Researcher: The surface this antibody covers is a short loop and neighbouring helices, where acidic side chains mix with arginines and hydrophobic patches. It belongs to a UPF0175 family protein.

The target sequence is: MRTIDVPSDVYDSIPVPEDEREDVLRRELAVSLYREGMLSFGTARELADLSRKEFHQLLGDRNVERHYTTEELADDLEYGQR

The starting Fv is: VH: QVQLQESGPGLVKPSETLSLTCTVSGFSVSDGYNHWVRQAPGKGLEWLGVITKDGKTYYNTPFTSRLTISVDTSKNQFSLKLSSVTAADTAVYYCARKEGGKSPHWGQGTLVTVSS VL: EIVLTQSPDFQSVTPKEKVTITCRASQSILTLLHWYQQKPDQSPKLLIKHSLILESGIPSRFSGSGSGTDFTLTINSLEAEDAATYYCQQSFSYPPTFGQGTKLEIK

Co-folded model of the target and the binder:
């Protein structure tokens, strides 16, 4: 498990209630890194702590195009395609 | 298994203080976010306030001068006091508890009537 | 404070039909929007959290979508037990607020 230190005054300035901050930060980071092509769908989904269906829905609601890599397509074929 | 149970007088006279207690079982009251929500008969839900794990309180704006939420860790309870009540404060009062990011647990609610 | 406006206020619906309830926030709340069902004399029951996540034990005919300001709750094949009042609720900022409610009745 890796962590990122956030200065306390910066964290406390985030405008959402404390009990929502971790989920908001994880999901915004996951969507941002996926949109920029820095993370695969599966890795970004794991960061967001969402199911495949939930993350796909989140990207759609945010108008984020899904990128397929060869690895992601192969994984989909192995688990879900007959 | 987490359970919440509201308790307190069902009838309060105008101008007096409404006082309710929520007893938490299955979990420590100081490990979560402890909320009060009310619902006037035939009306919608209205959030009143919260006391956080750090003991900070946040109150809905109309109630900032009249509302106090507190915790008693020795009894595993949190409480609501609403001063200077009127008939407009007649409602079902719910306590609710949220543990960060997880689904809330609700009490069954208790009706408080403000009447002469 | 963030105002949540639901539509419609009331709807009479035939069983097996699809029902859509909307919630509009007065400012962006990301996906921090939740849906509750409440039957008479009962506590609110969480259906959907964070706009799209179905709560454990809730039938799959319920679904949610949206981000920013526009959110929907969908019941894909209404059953008689779904007659209730539905509320949206935001957790984006203090104070958390609820929509005014949508009452569903069975025709």
């Amino acid at each position: 498990m890796r962590t990122i230190d956030v200065p306390s005054d910066v964290y406390d300035s985030i405008p959402v209630p404390e009990d929502e901050r971790e989920d908001v930060l994880r999901r915004e980071l996951a969507v941002s890194l996926y949109r920029e092509g820095m993370l695969s769908f599966g890795t970004a989904r794991e960061l967001a702590d969402l199911s495949r269906k939930e993350f796909h829905q989140l990207l759609g609601d945010r108008n984020v195009e899904r990128h397929y890599t060869t690895e992601e397509l192969a994984d989909d074929l192995e688990y879900g395609q007959r | 298994q987490v359970q919440l149970q509201e308790s307190g007088p069902g009838l309060v006279k105008p101008s007096e203080t409404l006082s309710l207690t929520c007893t938490v079982s299955g979990f420590s009251v100081s490990d979560g976010y402890n909320h009060w929500v009310r619902q006037a008969p035939g009306k919608g839900l209205e959030w009143l306030g919260v006391i956080t794990k750090d003991g900070k309180t946040y109150y809905n704006t109309p109630f900032t001068s009249r509302l106090t939420i507190s915790v008693d860790t020795s009894k595993n309870q949190f409480s609501l006091k609403l001063s200077s009540v009127t008939a407009a404060d007649t409602a079902v009062y719910y306590c609710a508890r949220k543990e960060g990011g997880k689904s809330p647990h609700w009490g069954q609610g208790t009706l408080v009537t403000v009447s002469s | 404070e963030i105002v949540l406006t639901q539509s419609p206020d009331f709807q009479s619906v035939t069983p097996k039909e699809k029902v859509t309830i909307t919630c509009r926030a007065s400012q962006s709340i990301l996906t921090l929007l939740h849906w509750y069902q409440q039957k008479p004399d009962q506590s609110p029951k969480l259906l959907i959290k964070h706009s799209l996540i179905l709560e454990s034990g809730i039938p799959s005919r319920f679904s949610g979508s949206g981000s920013g300001t526009d959110f929907t709750l969908t019941i894909n094949s209404l059953e008689a037990e779904d007659a209730a009042t539905y509320y949206c609720q935001q957790s984006f900022s203090y104070p958390p607020t609820f929509g005014q409610g949508t009452k569903l009745e069975i025709k």

Modeller: The structures and binding effects here are all inferred by computation, not observed. H: and L: mark the antibody's heavy and light chains, each numbered sequentially, and target residues have no prefix. The template is the best design so far.

Researcher: The first mutant has Y to N at position H:33 and L to K at L:32. The tyrosine hydrogen-bonds to E18 and rests against D19, while the leucine contacts V16, E20 and V24. What happens?

Modeller: It is predicted to bind much more weakly, with no reliable pose. Losing nonpolar contact at either position could be responsible, and the template stays.

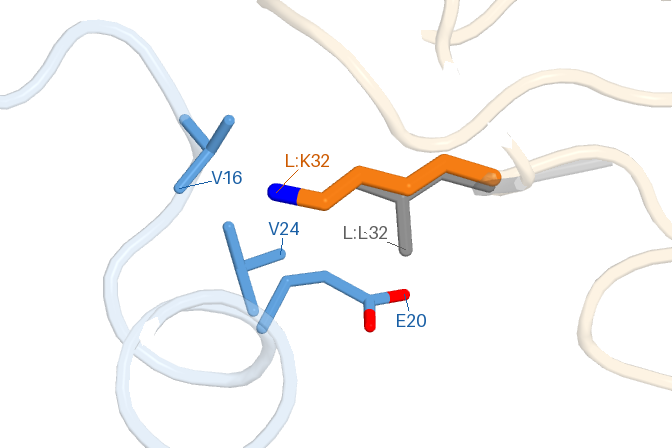
L to K at L:32, overlaid on the template's pose near V16, E20 and V24, with the old side chain gray, the new orange and the target blue. Dashes in these pictures mark polar contacts in a single prediction; the text goes by what most predictions agree on, which may be fewer bonds.

Researcher: What about K to P at H:53, which has no stable contact, and G to K at H:100, which grazes D19?

Modeller: The modelled interaction gets stronger, and both changes enter the template. H:K100 lies against E18 and D19 and forms salt bridges with E18 and E22. H:D54 no longer sits near the like-charged E18, though H:K98 loses its bridge to E20. Lysine plausibly suits this acidic stretch, but the proline may contribute too.

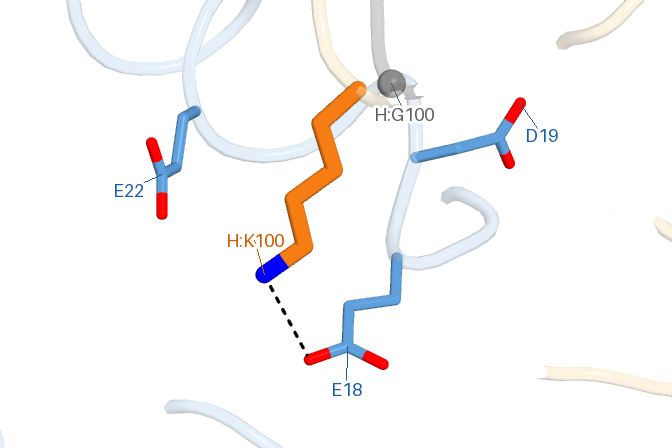
G to K at H:100, with E18, D19 and E22.

Researcher: And T to D at L:31, where threonine just brushes L58?

Modeller: This mutant is predicted to bind more tightly and becomes the template. The aspartate forms salt bridges with R27 and R62, so it probably exploits a positive spot on a largely acidic surface.

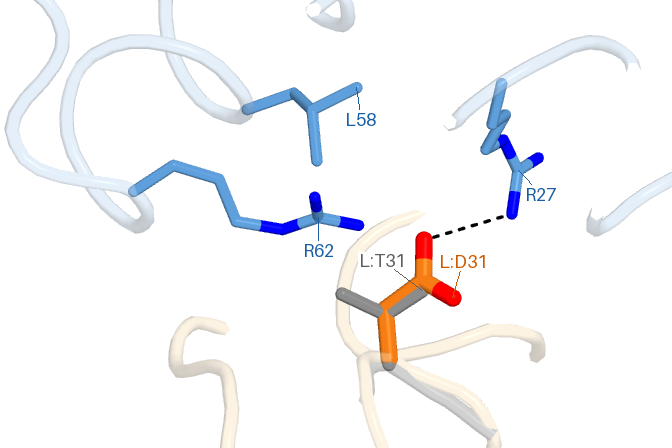
T to D at L:31, with R27, L58 and R62.

Researcher: L:F92 rests on V16. What does F to Y do there?

Modeller: Predicted binding is about the same, so the template keeps phenylalanine. Tyrosine also rests on V16, and its hydroxyl apparently adds little.

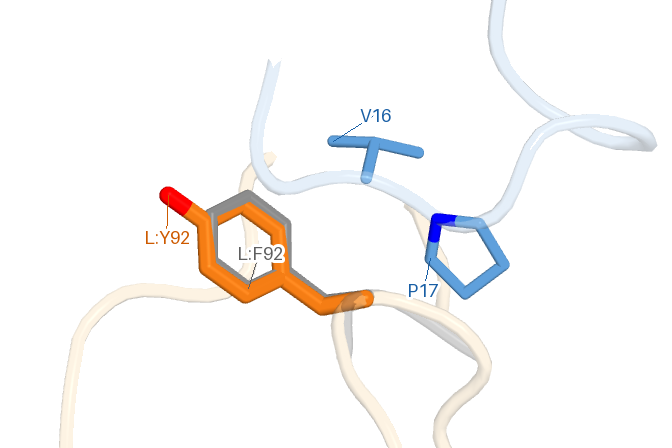
F to Y at L:92, with V16 and P17.

Researcher: How about Y to K at H:33 and Y to I at L:94? The first tyrosine contacts E18 and D19, the second P17.

Modeller: The pair is expected to hurt greatly and is dropped. H:K33 bridges to D19, but H:K98 loses its own bridge there, and L:I94 finds no steady partner. The lysine may merely replace an existing charge pair while both aromatic contacts disappear.

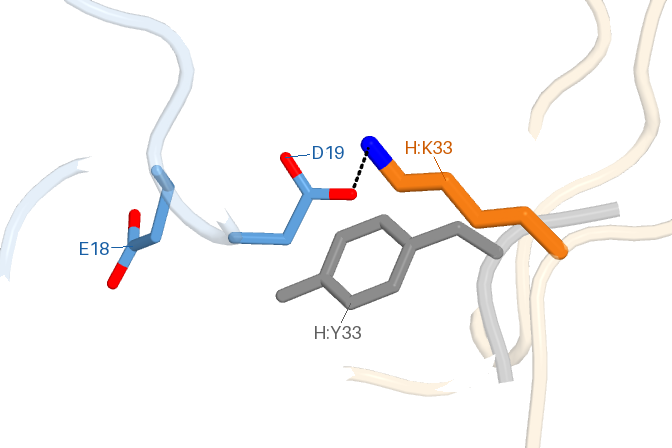
Y to K at H:33, with E18 and D19.

Researcher: Take L to I at L:32, against V16, E20 and V24, and I to L at L:53, against L50 and E54.

Modeller: The modelled interaction gets much weaker, so neither stays. L:L53 keeps the same partners, but L:I32 loses E20, and L:D31 now lies near the like-charged E28. Different branching may disturb the fit, although these shifts hardly explain so large a loss.

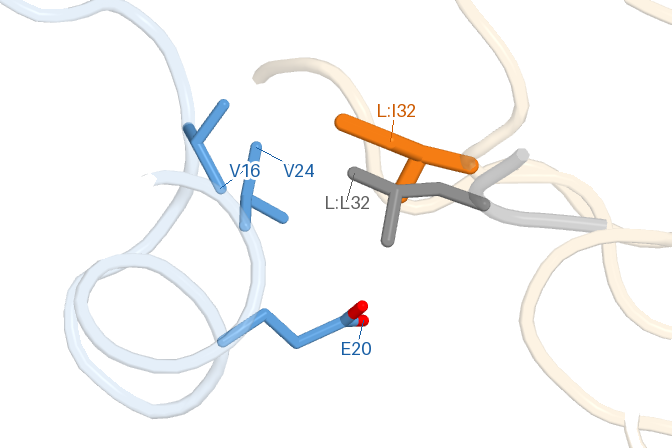
L to I at L:32, with V16, E20 and V24.

Researcher: What of L to F at L:52 and Y to F at L:94? The leucine sits against E54, Q57 and L58, the tyrosine against P17.

Modeller: This is expected to be a far weaker binder and is set aside. Its pose is uncertain, so crowding at L:52 and the missing hydroxyl at L:94 are only possible causes.

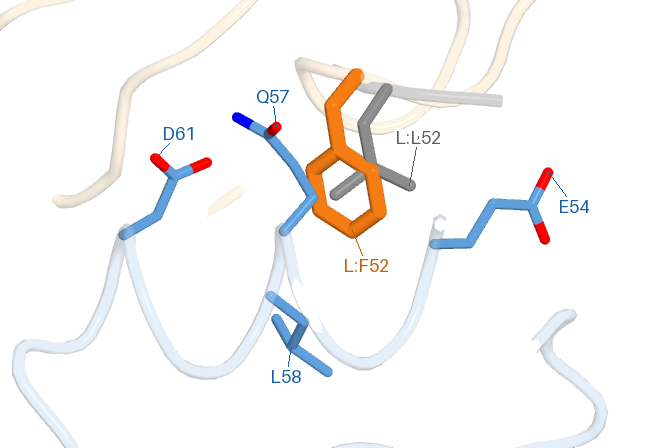
L to F at L:52, with E54, Q57, L58 and D61.

Researcher: Another mutant has D to N at L:31, S to R at L:91 and F to S at L:92. The aspartate pairs with R27 and R62, the serine hydrogen-bonds to E20, and the ring covers V16.

Modeller: It is predicted to bind far more weakly and is not kept. No dependable pose emerges, but giving up both a charge and an aromatic contact could account for it.

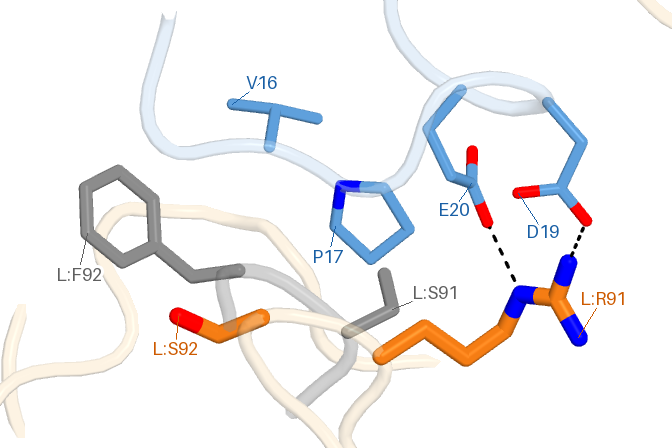
S to R at L:91 and F to S at L:92, with V16, P17, D19 and E20.

Researcher: And F to I at L:92 with Y to P at L:94, where the rings meet V16 and P17?

Modeller: Together they are expected to hurt badly, and the template stands. The pose is unresolved, though this target loop may need broad aromatic surfaces against it.

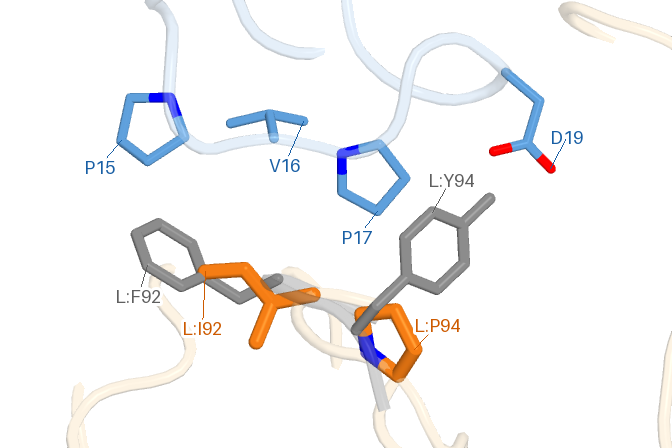
F to I at L:92 and Y to P at L:94, with P15, V16 and P17.

Researcher: Consider K to Y at H:98, G to R at H:101 and S to E at L:93. The lysine bridges to D19, the glycine skims D19 and D23, and the serine grazes P17.

Modeller: The modelled interaction gets far weaker, and none is retained. With no trustworthy pose, I can only suspect the removed salt bridge or the extra negative charge near an acidic surface.

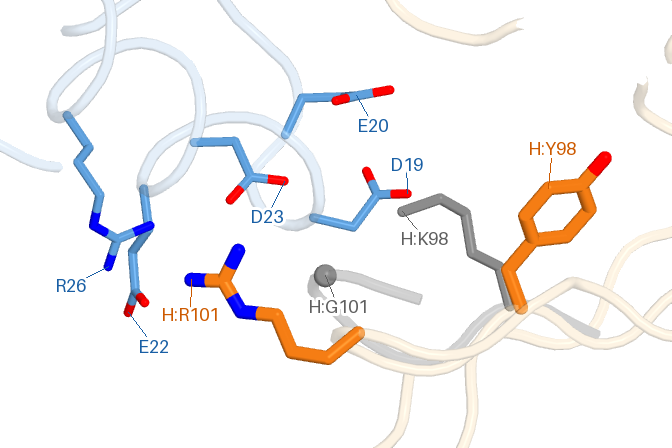
G to R at H:101 and K to Y at H:98, overlaid on the template's pose near D19, E20 and D23.

Researcher: L:H50 hydrogen-bonds to E20 and R27 and lies against D23 and R27. What about H to R there?

Modeller: The mutant is predicted to bind more weakly, so histidine stays. Arginine loses those contacts and puts a positive charge beside R27, which likely repels it.

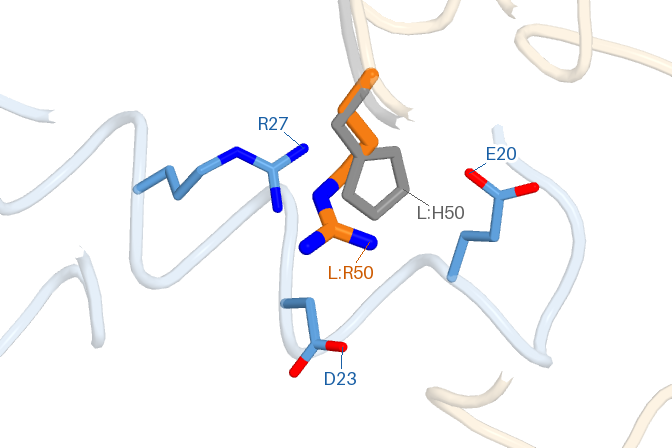
H to R at L:50, with E20, D23 and R27.

Researcher: What follows from L to H at L:32, which contacts V16, E20 and V24, plus S to R at L:91, which hydrogen-bonds to E20?

Modeller: That is expected to be a much weaker binder and is discarded. L:R91 bridges to E20, but L:H32 exchanges V16 and E20 for R27. L:H50 also loses its bond to E20, and H:K98 its bridge to D19, suggesting that the wider network is disturbed.

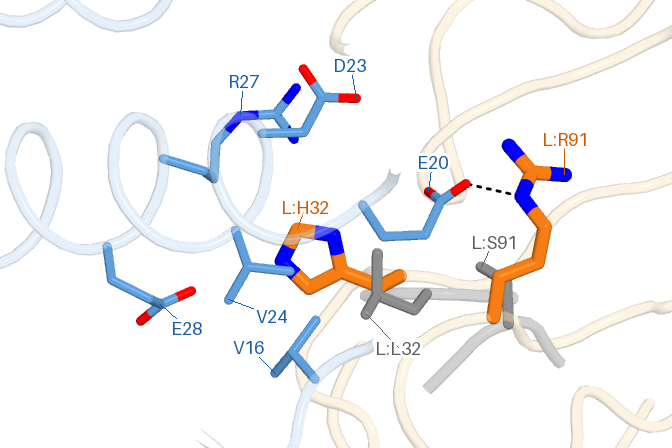
L to H at L:32 and S to R at L:91, with V16, E20, V24 and R27.

Researcher: How about L to D at L:30, S to K at L:51 and F to N at L:92? The leucine brushes V24 and E28, the serine brushes D61, and the ring rests on V16.

Modeller: They are expected to hurt severely and are left out. The pose is unreliable, but aspartate might repel E28, and asparagine would offer V16 little nonpolar surface.

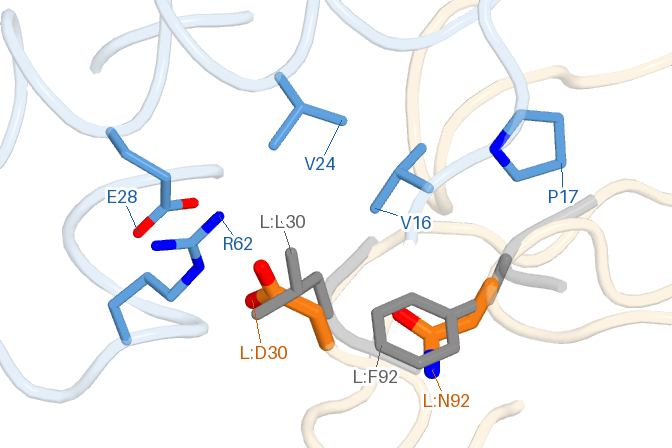
F to N at L:92 and L to D at L:30, overlaid on the template's pose near V16, V24 and E28.

Researcher: And S to R at L:91 with F to Y at L:92, whose present partners are E20 and V16?

Modeller: This mutant is predicted to bind more tightly and becomes the template. L:R91 bridges to D19 and E20, while L:Y92 contacts P15 and V16 and makes a backbone hydrogen bond with V16. Tyrosine alone makes little difference, so arginine probably drives the gain, perhaps with its help. The earlier L:R91 mutants may suffer from their accompanying changes.

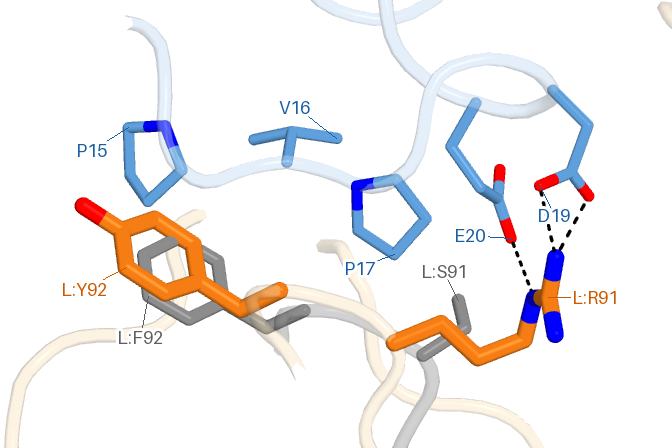
S to R at L:91 and F to Y at L:92, with P15, V16, D19 and E20.

Researcher: Take L to Y at L:32, H to K at L:50 and S to Y at L:93. The leucine meets V16, E20 and V24, the histidine E20 and R27, and the serine now P15.

Modeller: The modelled interaction gets much weaker, leaving the template unchanged. There is no convincing pose, but tyrosine may be too bulky at L:32, and lysine may repel R27.

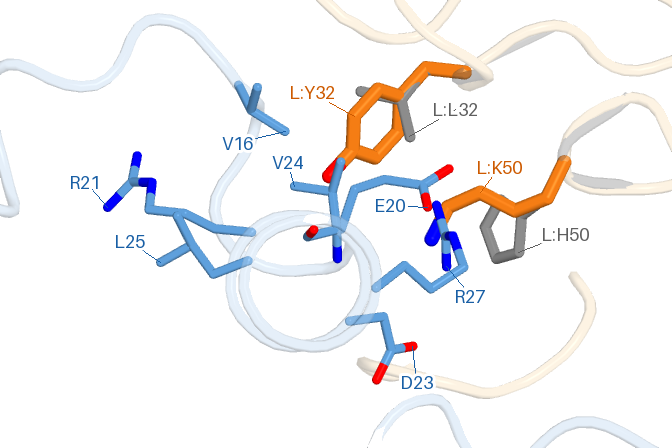
L to Y at L:32 and H to K at L:50, overlaid on the template's pose near V16, E20, V24 and R27.

Researcher: What about G to A at H:32, L to I at L:30 and P to L at L:96? Only the leucine has a steady partner, E28.

Modeller: This is expected to be a stronger binder, and all three carry forward. L:I30 contacts V24 as well as E28, L:L96 grazes P17, and H:A32 has no stable contact. Better hydrophobic fit is plausible, but no change is isolated.

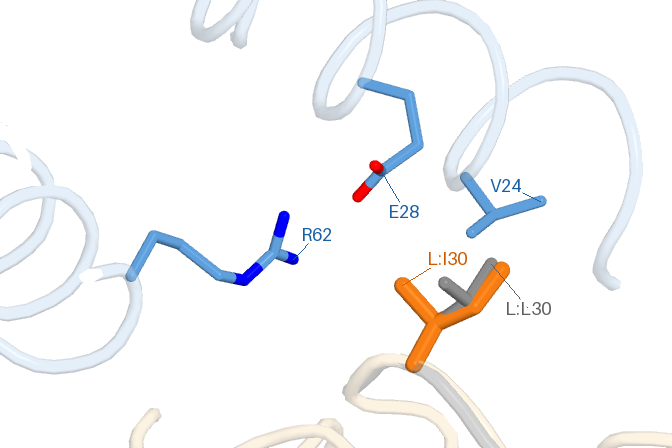
L to I at L:30, with V24, E28 and R62.

Researcher: L:Y92 lies against P15 and V16. What does Y to K do there?

Modeller: Predicted binding is essentially unchanged, so tyrosine stays. Lysine still contacts V16 and hydrogen-bonds to the backbone of P15, so its long carbon chain may stand in for the ring.

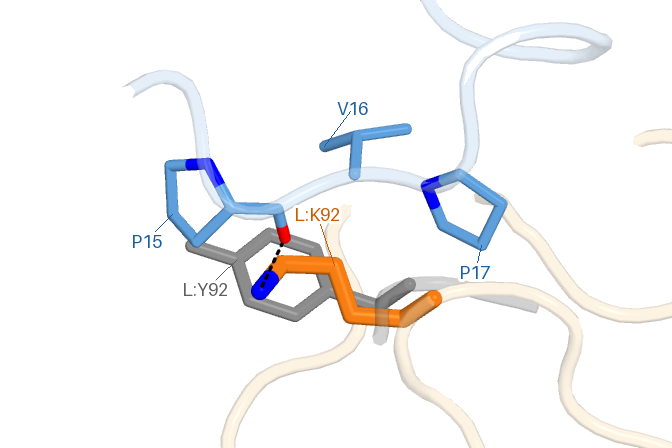
Y to K at L:92, with P15, V16 and P17.

Researcher: And D to G at L:31, I to V at L:53 and R to K at L:91? The aspartate pairs with R27 and R62, the isoleucine meets L50 and E54, and the arginine bridges to D19 and E20.

Modeller: The mutant is predicted to bind more weakly and is not adopted. L:K91 preserves the bridges, but L:G31 has no steady contact, L:V53 loses L50, and L:I30 loses V24 and E28. Those losses seem the likelier cause.

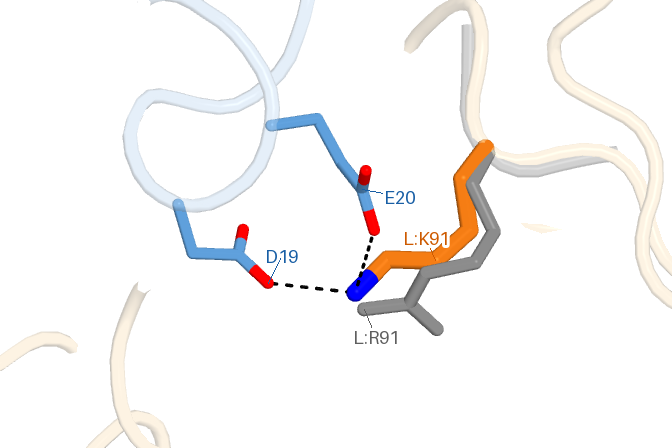
R to K at L:91, with D19 and E20.

Researcher: Which design comes out best?

Modeller: The one carrying H:A32, H:P53, H:K100, L:I30, L:D31, L:R91, L:Y92 and L:L96. It is predicted to bind far more tightly than the start, with a confidently modelled interface.

Its sequence is: VH: QVQLQESGPGLVKPSETLSLTCTVSGFSVSDAYNHWVRQAPGKGLEWLGVITPDGKTYYNTPFTSRLTISVDTSKNQFSLKLSSVTAADTAVYYCARKEKGKSPHWGQGTLVTVSS VL: EIVLTQSPDFQSVTPKEKVTITCRASQSIIDLLHWYQQKPDQSPKLLIKHSLILESGIPSRFSGSGSGTDFTLTINSLEAEDAATYYCQQRYSYPLTFGQGTKLEIK

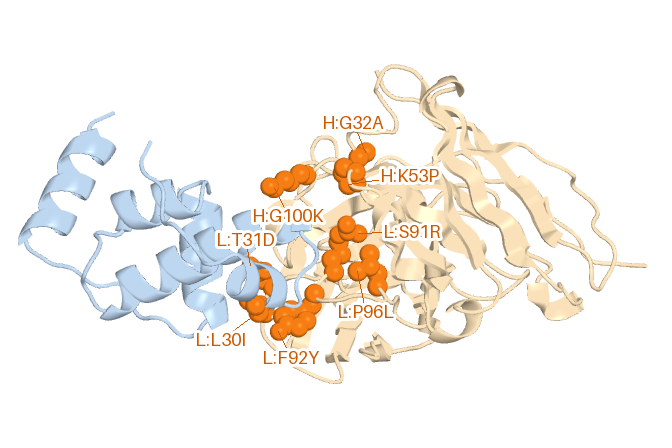
The whole final complex, with the target pale blue, the binder pale orange and the side chains that differ from the start as orange spheres.

Researcher: So what does this target want from a binder?

Modeller: The predictions favor charge matched locally: positive side chains at H:98, H:100 and L:91 for D19, E20 and E22, and aspartate at L:31 for R27 and R62. At L:50, which meets both E20 and R27, they favor a hydrogen-bonding histidine over arginine.

Around those charges, they favor leucine at L:32 against V16 and V24, isoleucine at L:30, and L:L52 and L:I53 against the patch formed by L50, E54, Q57 and L58. Tyrosines at H:33 and L:94 cover D19 and P17, while L:92 accepts a ring or a long side chain that reaches V16.

They argue against short polar residues at L:92, removing the charge at L:31, and replacing H:Y33, L:L32 or L:Y94. Those warnings rest on mutants with several changes, so each position's share remains uncertain.